The binder covers a surface of a DUF4160 domain-containing protein from an Alphaproteobacteria bacterium, made up of an exposed strand edge and the adjoining face of the sheet. Nonpolar side chains lie along this surface, with lysines and arginines around its rim. All structures and effects on binding described here are computed predictions, with no laboratory measurement behind them.

Target sequence: MRTKNATGPADHRVSRGPGRAGLGAEGQAGFEMANLRPERTGLPFVVFISQKGGARHDVRVKVARAPKVRPAEMVTVALRPSVRVVRGRLDPRDLDLLRHWLEINEQVIVDYWNGDIEYTEDALSALRQIEH

Starting binder sequence, 71 residues: QVEPGEELLARFIDADGRVYIWTRNEQGRVRMRVFDPQGRQILELPIDTPEIDPDTAFETAAHAQSILDNQ

Computed backbone of the complex, before any changes:
């Protein structure tokens, strides 16, 4: 299992920032995203995280019902300035659970969004489950 | 898995180990390809938008998952 400093295949450190951040070098790295099943988070739904890419808004995550993900049921949730649904619907209990998970993982999710965590595997390894 | 002359726009690895790659070719056409955990291409879809942001990538990945799950 990788720790938070996991350097997967050689030379995967954040030093790639200029190439990713440079708009003048359009599209060289692209951006990554991943999903997290309930087993990884302790939540009763699937969570999706991503790097910023070309987004013009601040960090967001998406959630979808488990076990079957349906496109029309996707919910988009902003983290800042407060955890809130910006597209779709999520009942208050599920939103409260998600808020808790986002709060304990905010640093990792923001760092991944900003490209400060180079490899998706490192972000996934750093995320914590909610406690019962 | 990016072909020569293509620009990588986005990459997504789902929880089943499938890899989704969005690229733009030299003519500006965007496609998404899906690979299984062994690296074999199992789906390819043209993407009608010239830009891929997280919302578009997620929506097109979810569409691909629906296609693959119904095979």

In the starting model, the first strand of the binder pairs with the target strand, using backbone hydrogen bonds from L9, R11 and I13 to target F31 and M33. The binder helix lies alongside, with P54, A57 and F58 facing the sheet. Binder R11, D16, D55 and E59 form salt bridges with target E32, R37, K62 and R87, respectively. Each candidate is built on the best design so far, called the reference, and compared with it. Substitutions always refer to the binder, and the starting design is the first reference.

With E7->R, the binder is predicted to grip the target about as well as the reference. E7, near the beginning of the first strand, has no persistent contact with the target, and the arginine only grazes target G27 and Q28. Binder L8 also loses its contact with target A29. The charge reversal probably matters little because neither side chain has a charged partner here. The reference is unchanged.

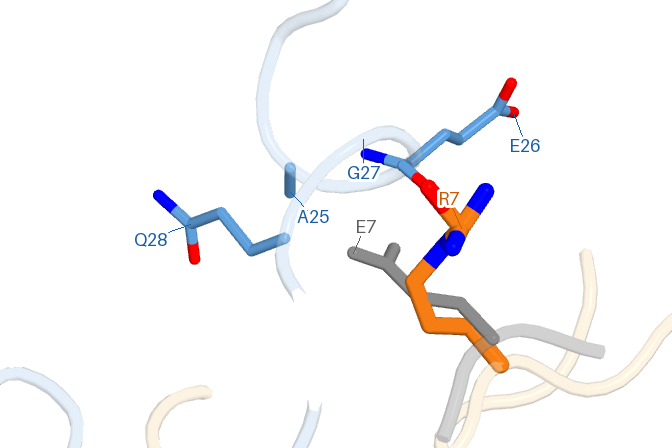
E7->R near target G27 and Q28, with the old side chain in gray, the new one in orange and target residues in blue. Only one of the repeated predictions is pictured each time, with dashes for its possible hydrogen bonds; the text counts only contacts that most of the models share.

Computed scoring places L8->Y level with the reference. The leucine, in the first strand, rests against target A29. The tyrosine extends this contact to target P18 and G30 and forms a hydrogen bond with the backbone of F31. These additions bring no predicted advantage, perhaps because they lie mostly on loops at the margin of the site. L8 stays.

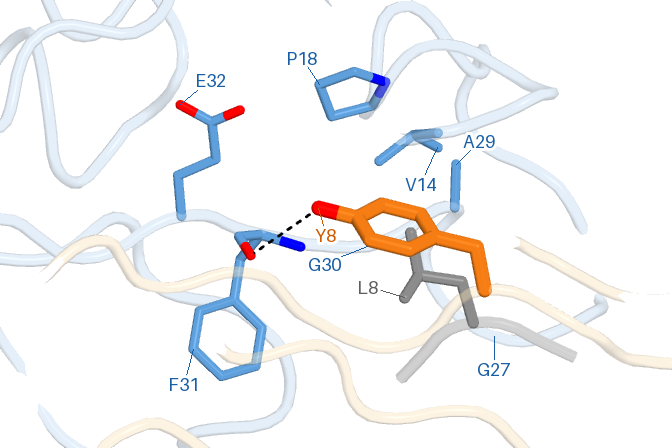
L8->Y with target P18, A29, G30 and F31.

Predicted affinity after A15->V stands level with that of the reference. In the loop after the first strand, A15 hydrogen bonds through its backbone to target N35 and R37 and leans on R37. Valine keeps the bond to R37 and leans on N35 instead. The binder shifts, and its I13 gains a backbone hydrogen bond to N35 while its D16 loses the salt bridge to R37. Gains and losses appear to cancel, and the substitution is not kept.

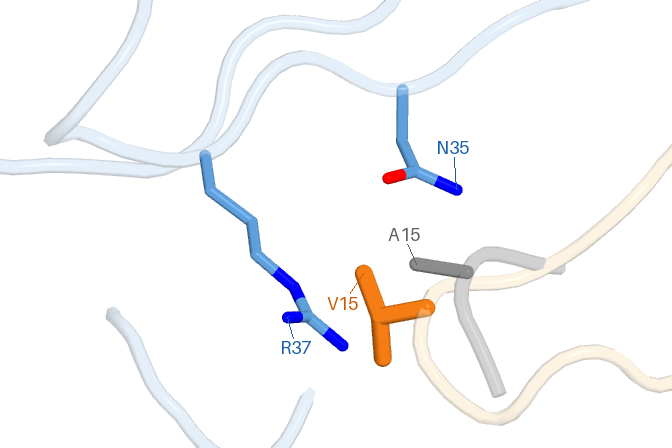
A15->V with target N35 and R37.

The modelled interface after F12->V is plausibly less stable. F12 projects from the paired strand onto target M33, A34, N35 and F48. With valine, the model cannot place the binder reliably, so there are no new contacts to interpret. A short, branched side chain probably cannot cover the surface that the flat ring spans. F12 is retained.

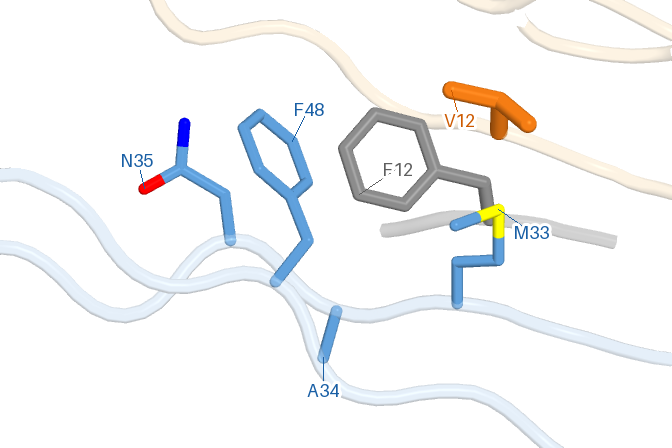
F12->V with target M33, A34, N35 and F48.

Introducing D16->Q is expected to leave binding intact. The loop aspartate forms a salt bridge with target R37, whereas the neutral glutamine finds no lasting partner. Elsewhere, binder P54 gains contact with target S50 and binder L8 loses target A29. The salt bridge seems dispensable, as is common for ion pairs at the edge of an interface. The reference remains the starting design.

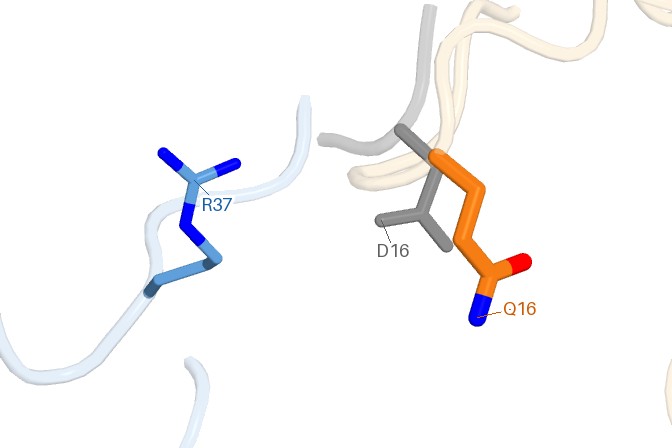
D16->Q with target R37.

According to the structural model, A57->I decreases binding. A57 points from the helix directly at target F31 and M33, and the isoleucine candidate has no dependable bound arrangement. Although a larger hydrocarbon might seem suited to these nonpolar neighbors, the likely explanation is that the gap has room for little more than a methyl group. Alanine stays.

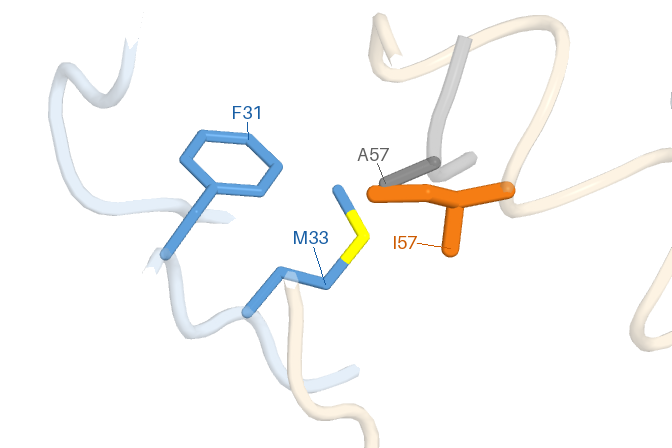
A57->I with target F31 and M33.

With F12->H + D69->E, the predicted grip on the target is about the same. Histidine preserves the contacts with target M33, A34 and N35 but not F48. D69, at the end of the helix, only brushes target K68, and the glutamate has no consistent contact. The salt bridge from binder R11 to target E32 also disappears. Set against the valine result, this suggests that a flat ring matters at position 12, even a polar one, although histidine is not tested alone. Neither substitution is carried forward.

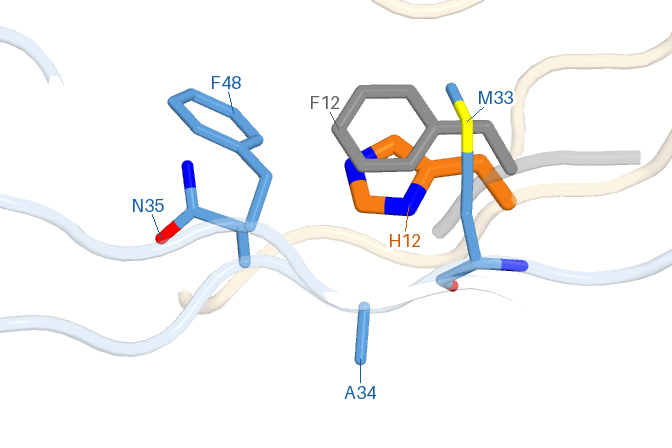
F12->H with target M33, A34, N35 and F48.

Computed scoring puts D16->A + A57->E far below the reference. The candidate removes the charge that pairs with target R37 and puts a carboxylate where alanine meets target F31 and M33. No trustworthy complex emerges. The two effects cannot be separated, but the earlier single substitutions point toward position 57, where glutamate would add both bulk and the cost of burying a charge. Both are discarded.

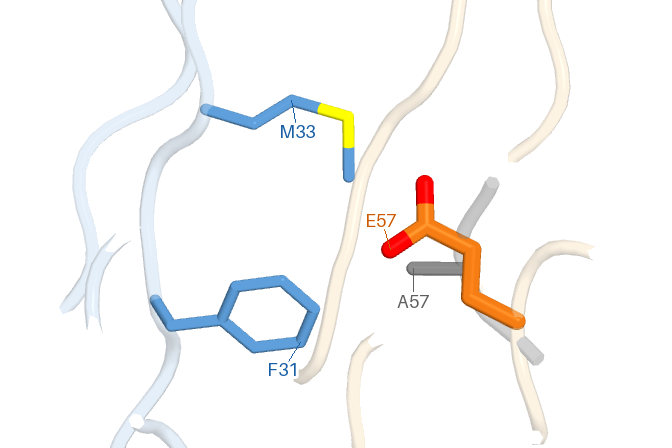
A57->E with target F31 and M33.

Predicted affinity after D16->E + I52->W stands below that of the reference. D16 normally pairs with target R37, and I52, in the loop before the helix, lies against target F31. The position of the substituted binder is uncertain. Glutamate keeps the charge at a site that tolerates glutamine, so crowding of F31 by the large indole is the more likely cause, though tryptophan is not tested separately. The reference is unchanged.

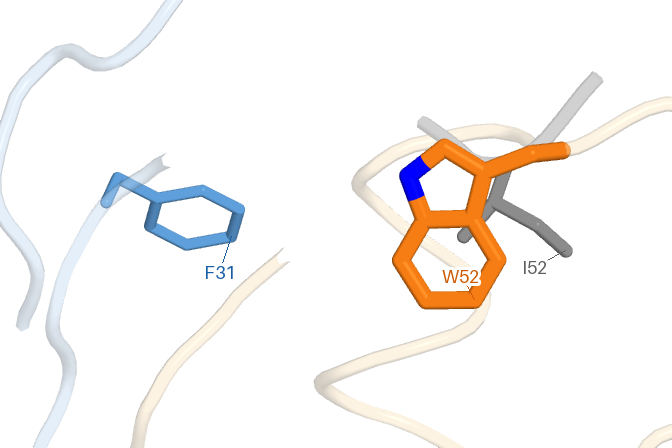
I52->W with target F31.

The modelled interface after A10->Y is plausibly less stable. A10 sits between binder L9 and R11, whose backbones bond to the target strand, and its methyl group touches target F31. With tyrosine, the model settles on no convincing complex. A ring here probably collides with F31 and hinders the pairing of the strands. A10 is retained.

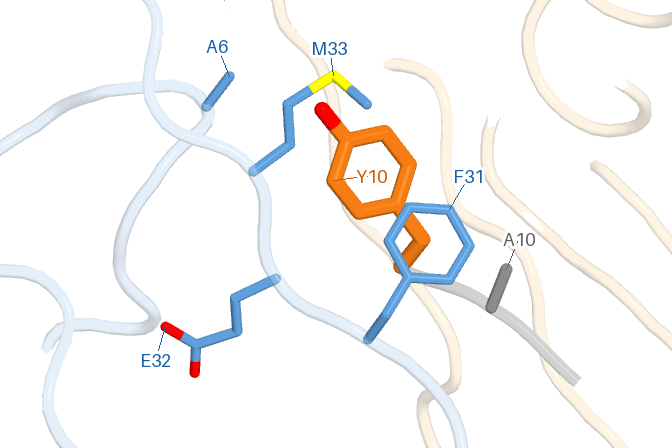
A10->Y with target F31, E32 and M33.

Introducing F58->Q is expected to raise binding by a large margin. F58 extends from the helix to target M33, F48, K62 and M74. Glutamine keeps the contacts with M33, F48 and K62 and gives up M74, so the contacts alone do not explain the gain. One possibility is that a slimmer, flexible, polar side chain fits better than a rigid ring where the nonpolar patch meets the charged lysine. This candidate becomes the reference.

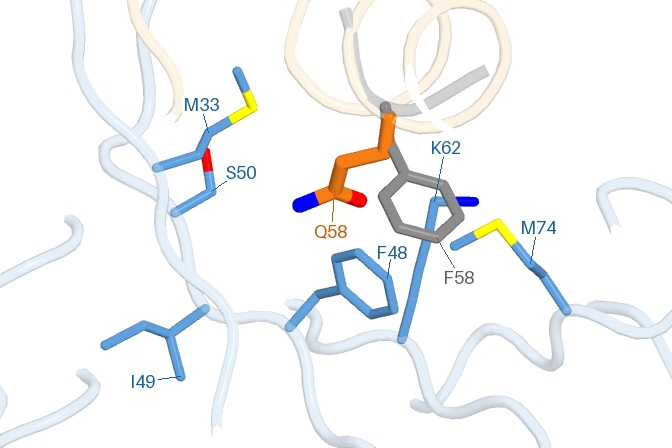
F58->Q with target M33, F48, K62 and M74.

According to the structural model, F12->V greatly decreases binding when made on the new reference. The ring that covers target M33, A34, N35 and F48 is again removed, and again the binder cannot be positioned with confidence. Q58 also touches M33 and F48, yet it evidently cannot make up for the missing ring. F12 stays.

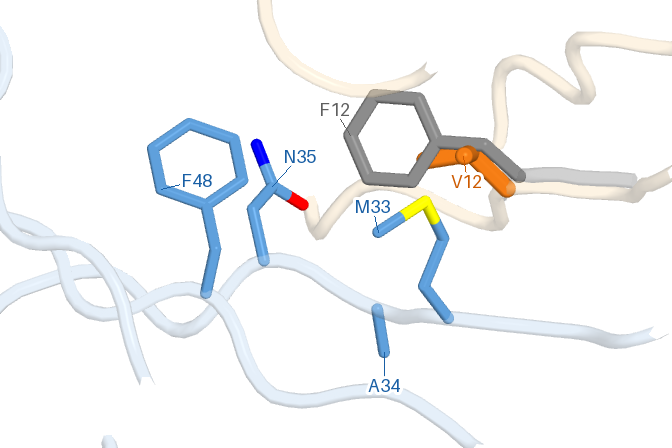
F12->V in the Q58 background, with target M33, A34, N35 and F48.

With L8->D, the binder is predicted to hold the target about as well as the reference. L8 now only skims target Q28, A29 and G30, while the aspartate forms a backbone hydrogen bond with G30. The binder moves, so that its P54 loses contact with target K52 and W113 and its D55 loses a salt bridge that the reference makes to target R60. Position 8 thus accepts aliphatic, aromatic and acidic side chains, consistent with a peripheral role. The substitution is not adopted.

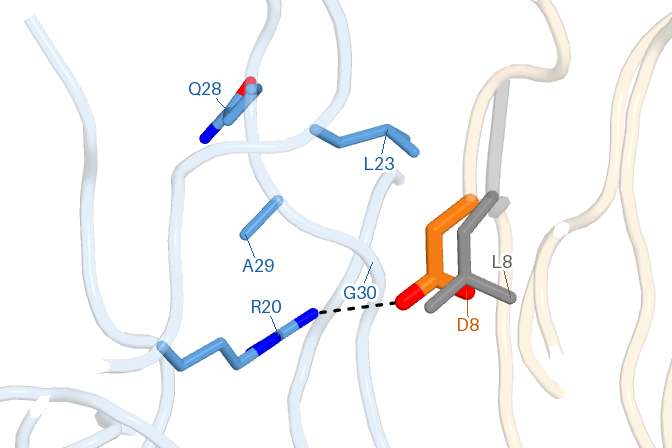
L8->D with target Q28, A29 and G30.

Computed scoring places I13->L + A62->L above the reference. L13 maintains the backbone hydrogen bond that isoleucine makes with target M33. On the helix, A62 touches target P71, and the leucine reaches V69 and M74 as well. Binder Q65 and D69 come against target K68, and binder R11 against target E32, while binder D55 loses its salt bridge to target R60 and its close fit against target K62. This comparison alone cannot assign the gain to either substitution. Both enter the new reference.

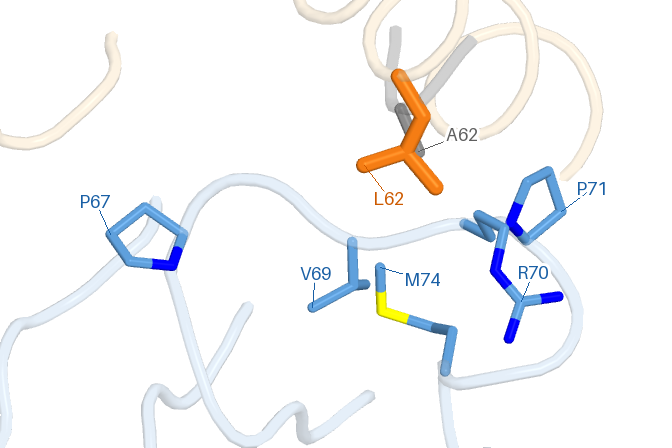
A62->L with target V69, P71 and M74.

Predicted affinity after L62->A stands above that of the reference. The restored alanine touches target P71 and M74 but not V69, and binder Q65 and D69 release target K68. Binder D55 recovers its contacts with target R60 and K62, and binder L13 adds a backbone hydrogen bond to target N35. The smaller side chain may let the helix seat more favorably. This candidate differs from the F58->Q design only by I13->L, so the earlier predicted gain can now be credited to L13, possibly through longer strand pairing. It becomes the reference.

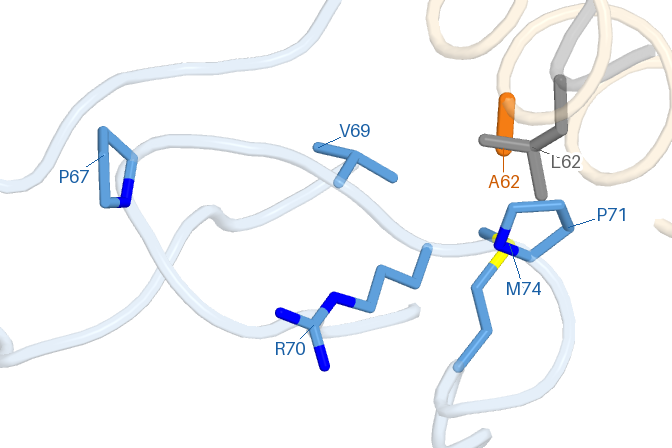
L62->A with target V69, P71 and M74.

The modelled interface after D55->E is plausibly less stable. Near the start of the helix, D55 forms salt bridges with target R60 and K62 and fits closely against K62. Glutamate keeps only the salt bridge to K62. Since the charge is the same, the extra methylene probably positions the carboxylate less well. The lost R60 bridge may not be the whole cause, as other candidates lose it without falling below their reference. D55 is retained.

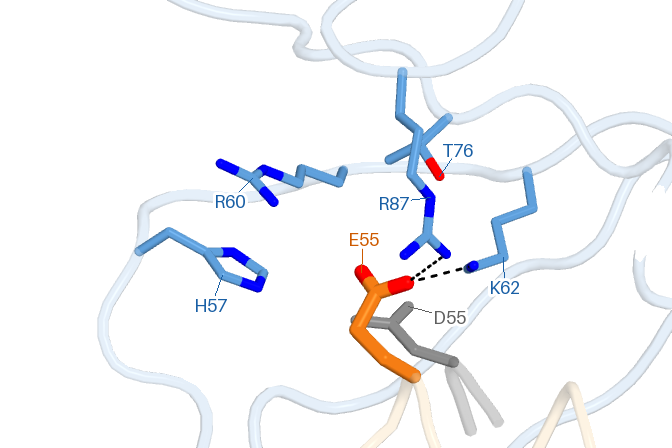
D55->E with target R60 and K62.

The best design overall is the starting binder with I13->L + F58->Q. It is predicted to bind far better than the start, and its interface is modelled with confidence.

Final binder sequence: QVEPGEELLARFLDADGRVYIWTRNEQGRVRMRVFDPQGRQILELPIDTPEIDPDTAQETAAHAQSILDNQ

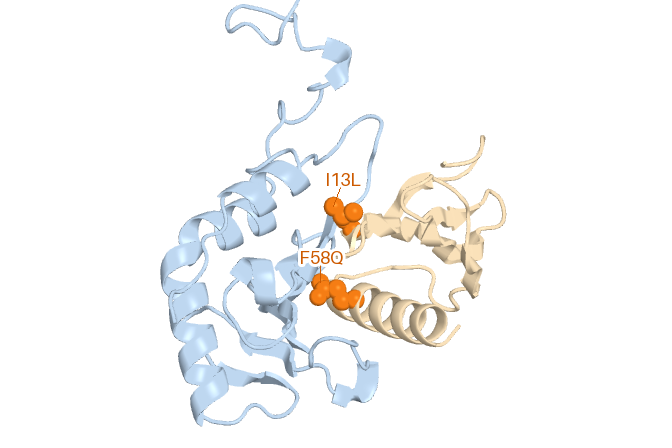
The whole final complex, with the target in pale blue, the binder in pale orange and the side chains of I13->L + F58->Q as orange spheres.

For this target, the predictions favor a binder strand that pairs through positions 9, 11 and 13 with the backbone of target F31, M33 and N35, with leucine preferred to isoleucine at 13. Binder position 12 appears to need a flat ring over the M33 to N35 stretch, and valine should be avoided there. Binder positions 10 and 57, which face target F31 and, for 57, M33, are best left as alanine, and tryptophan at 52 is suspect. On the helix, the predictions favor glutamine over phenylalanine at 58, aspartate over glutamate at 55 beside target R60 and K62, and alanine over leucine at 62 near target P71. Binder positions 7, 8, 15 and 16 each tolerate substitution without a predicted gain. Added bulk brings no demonstrated benefit at any position tested, so the predictions favor compact side chains around the paired strand and the ring at 12.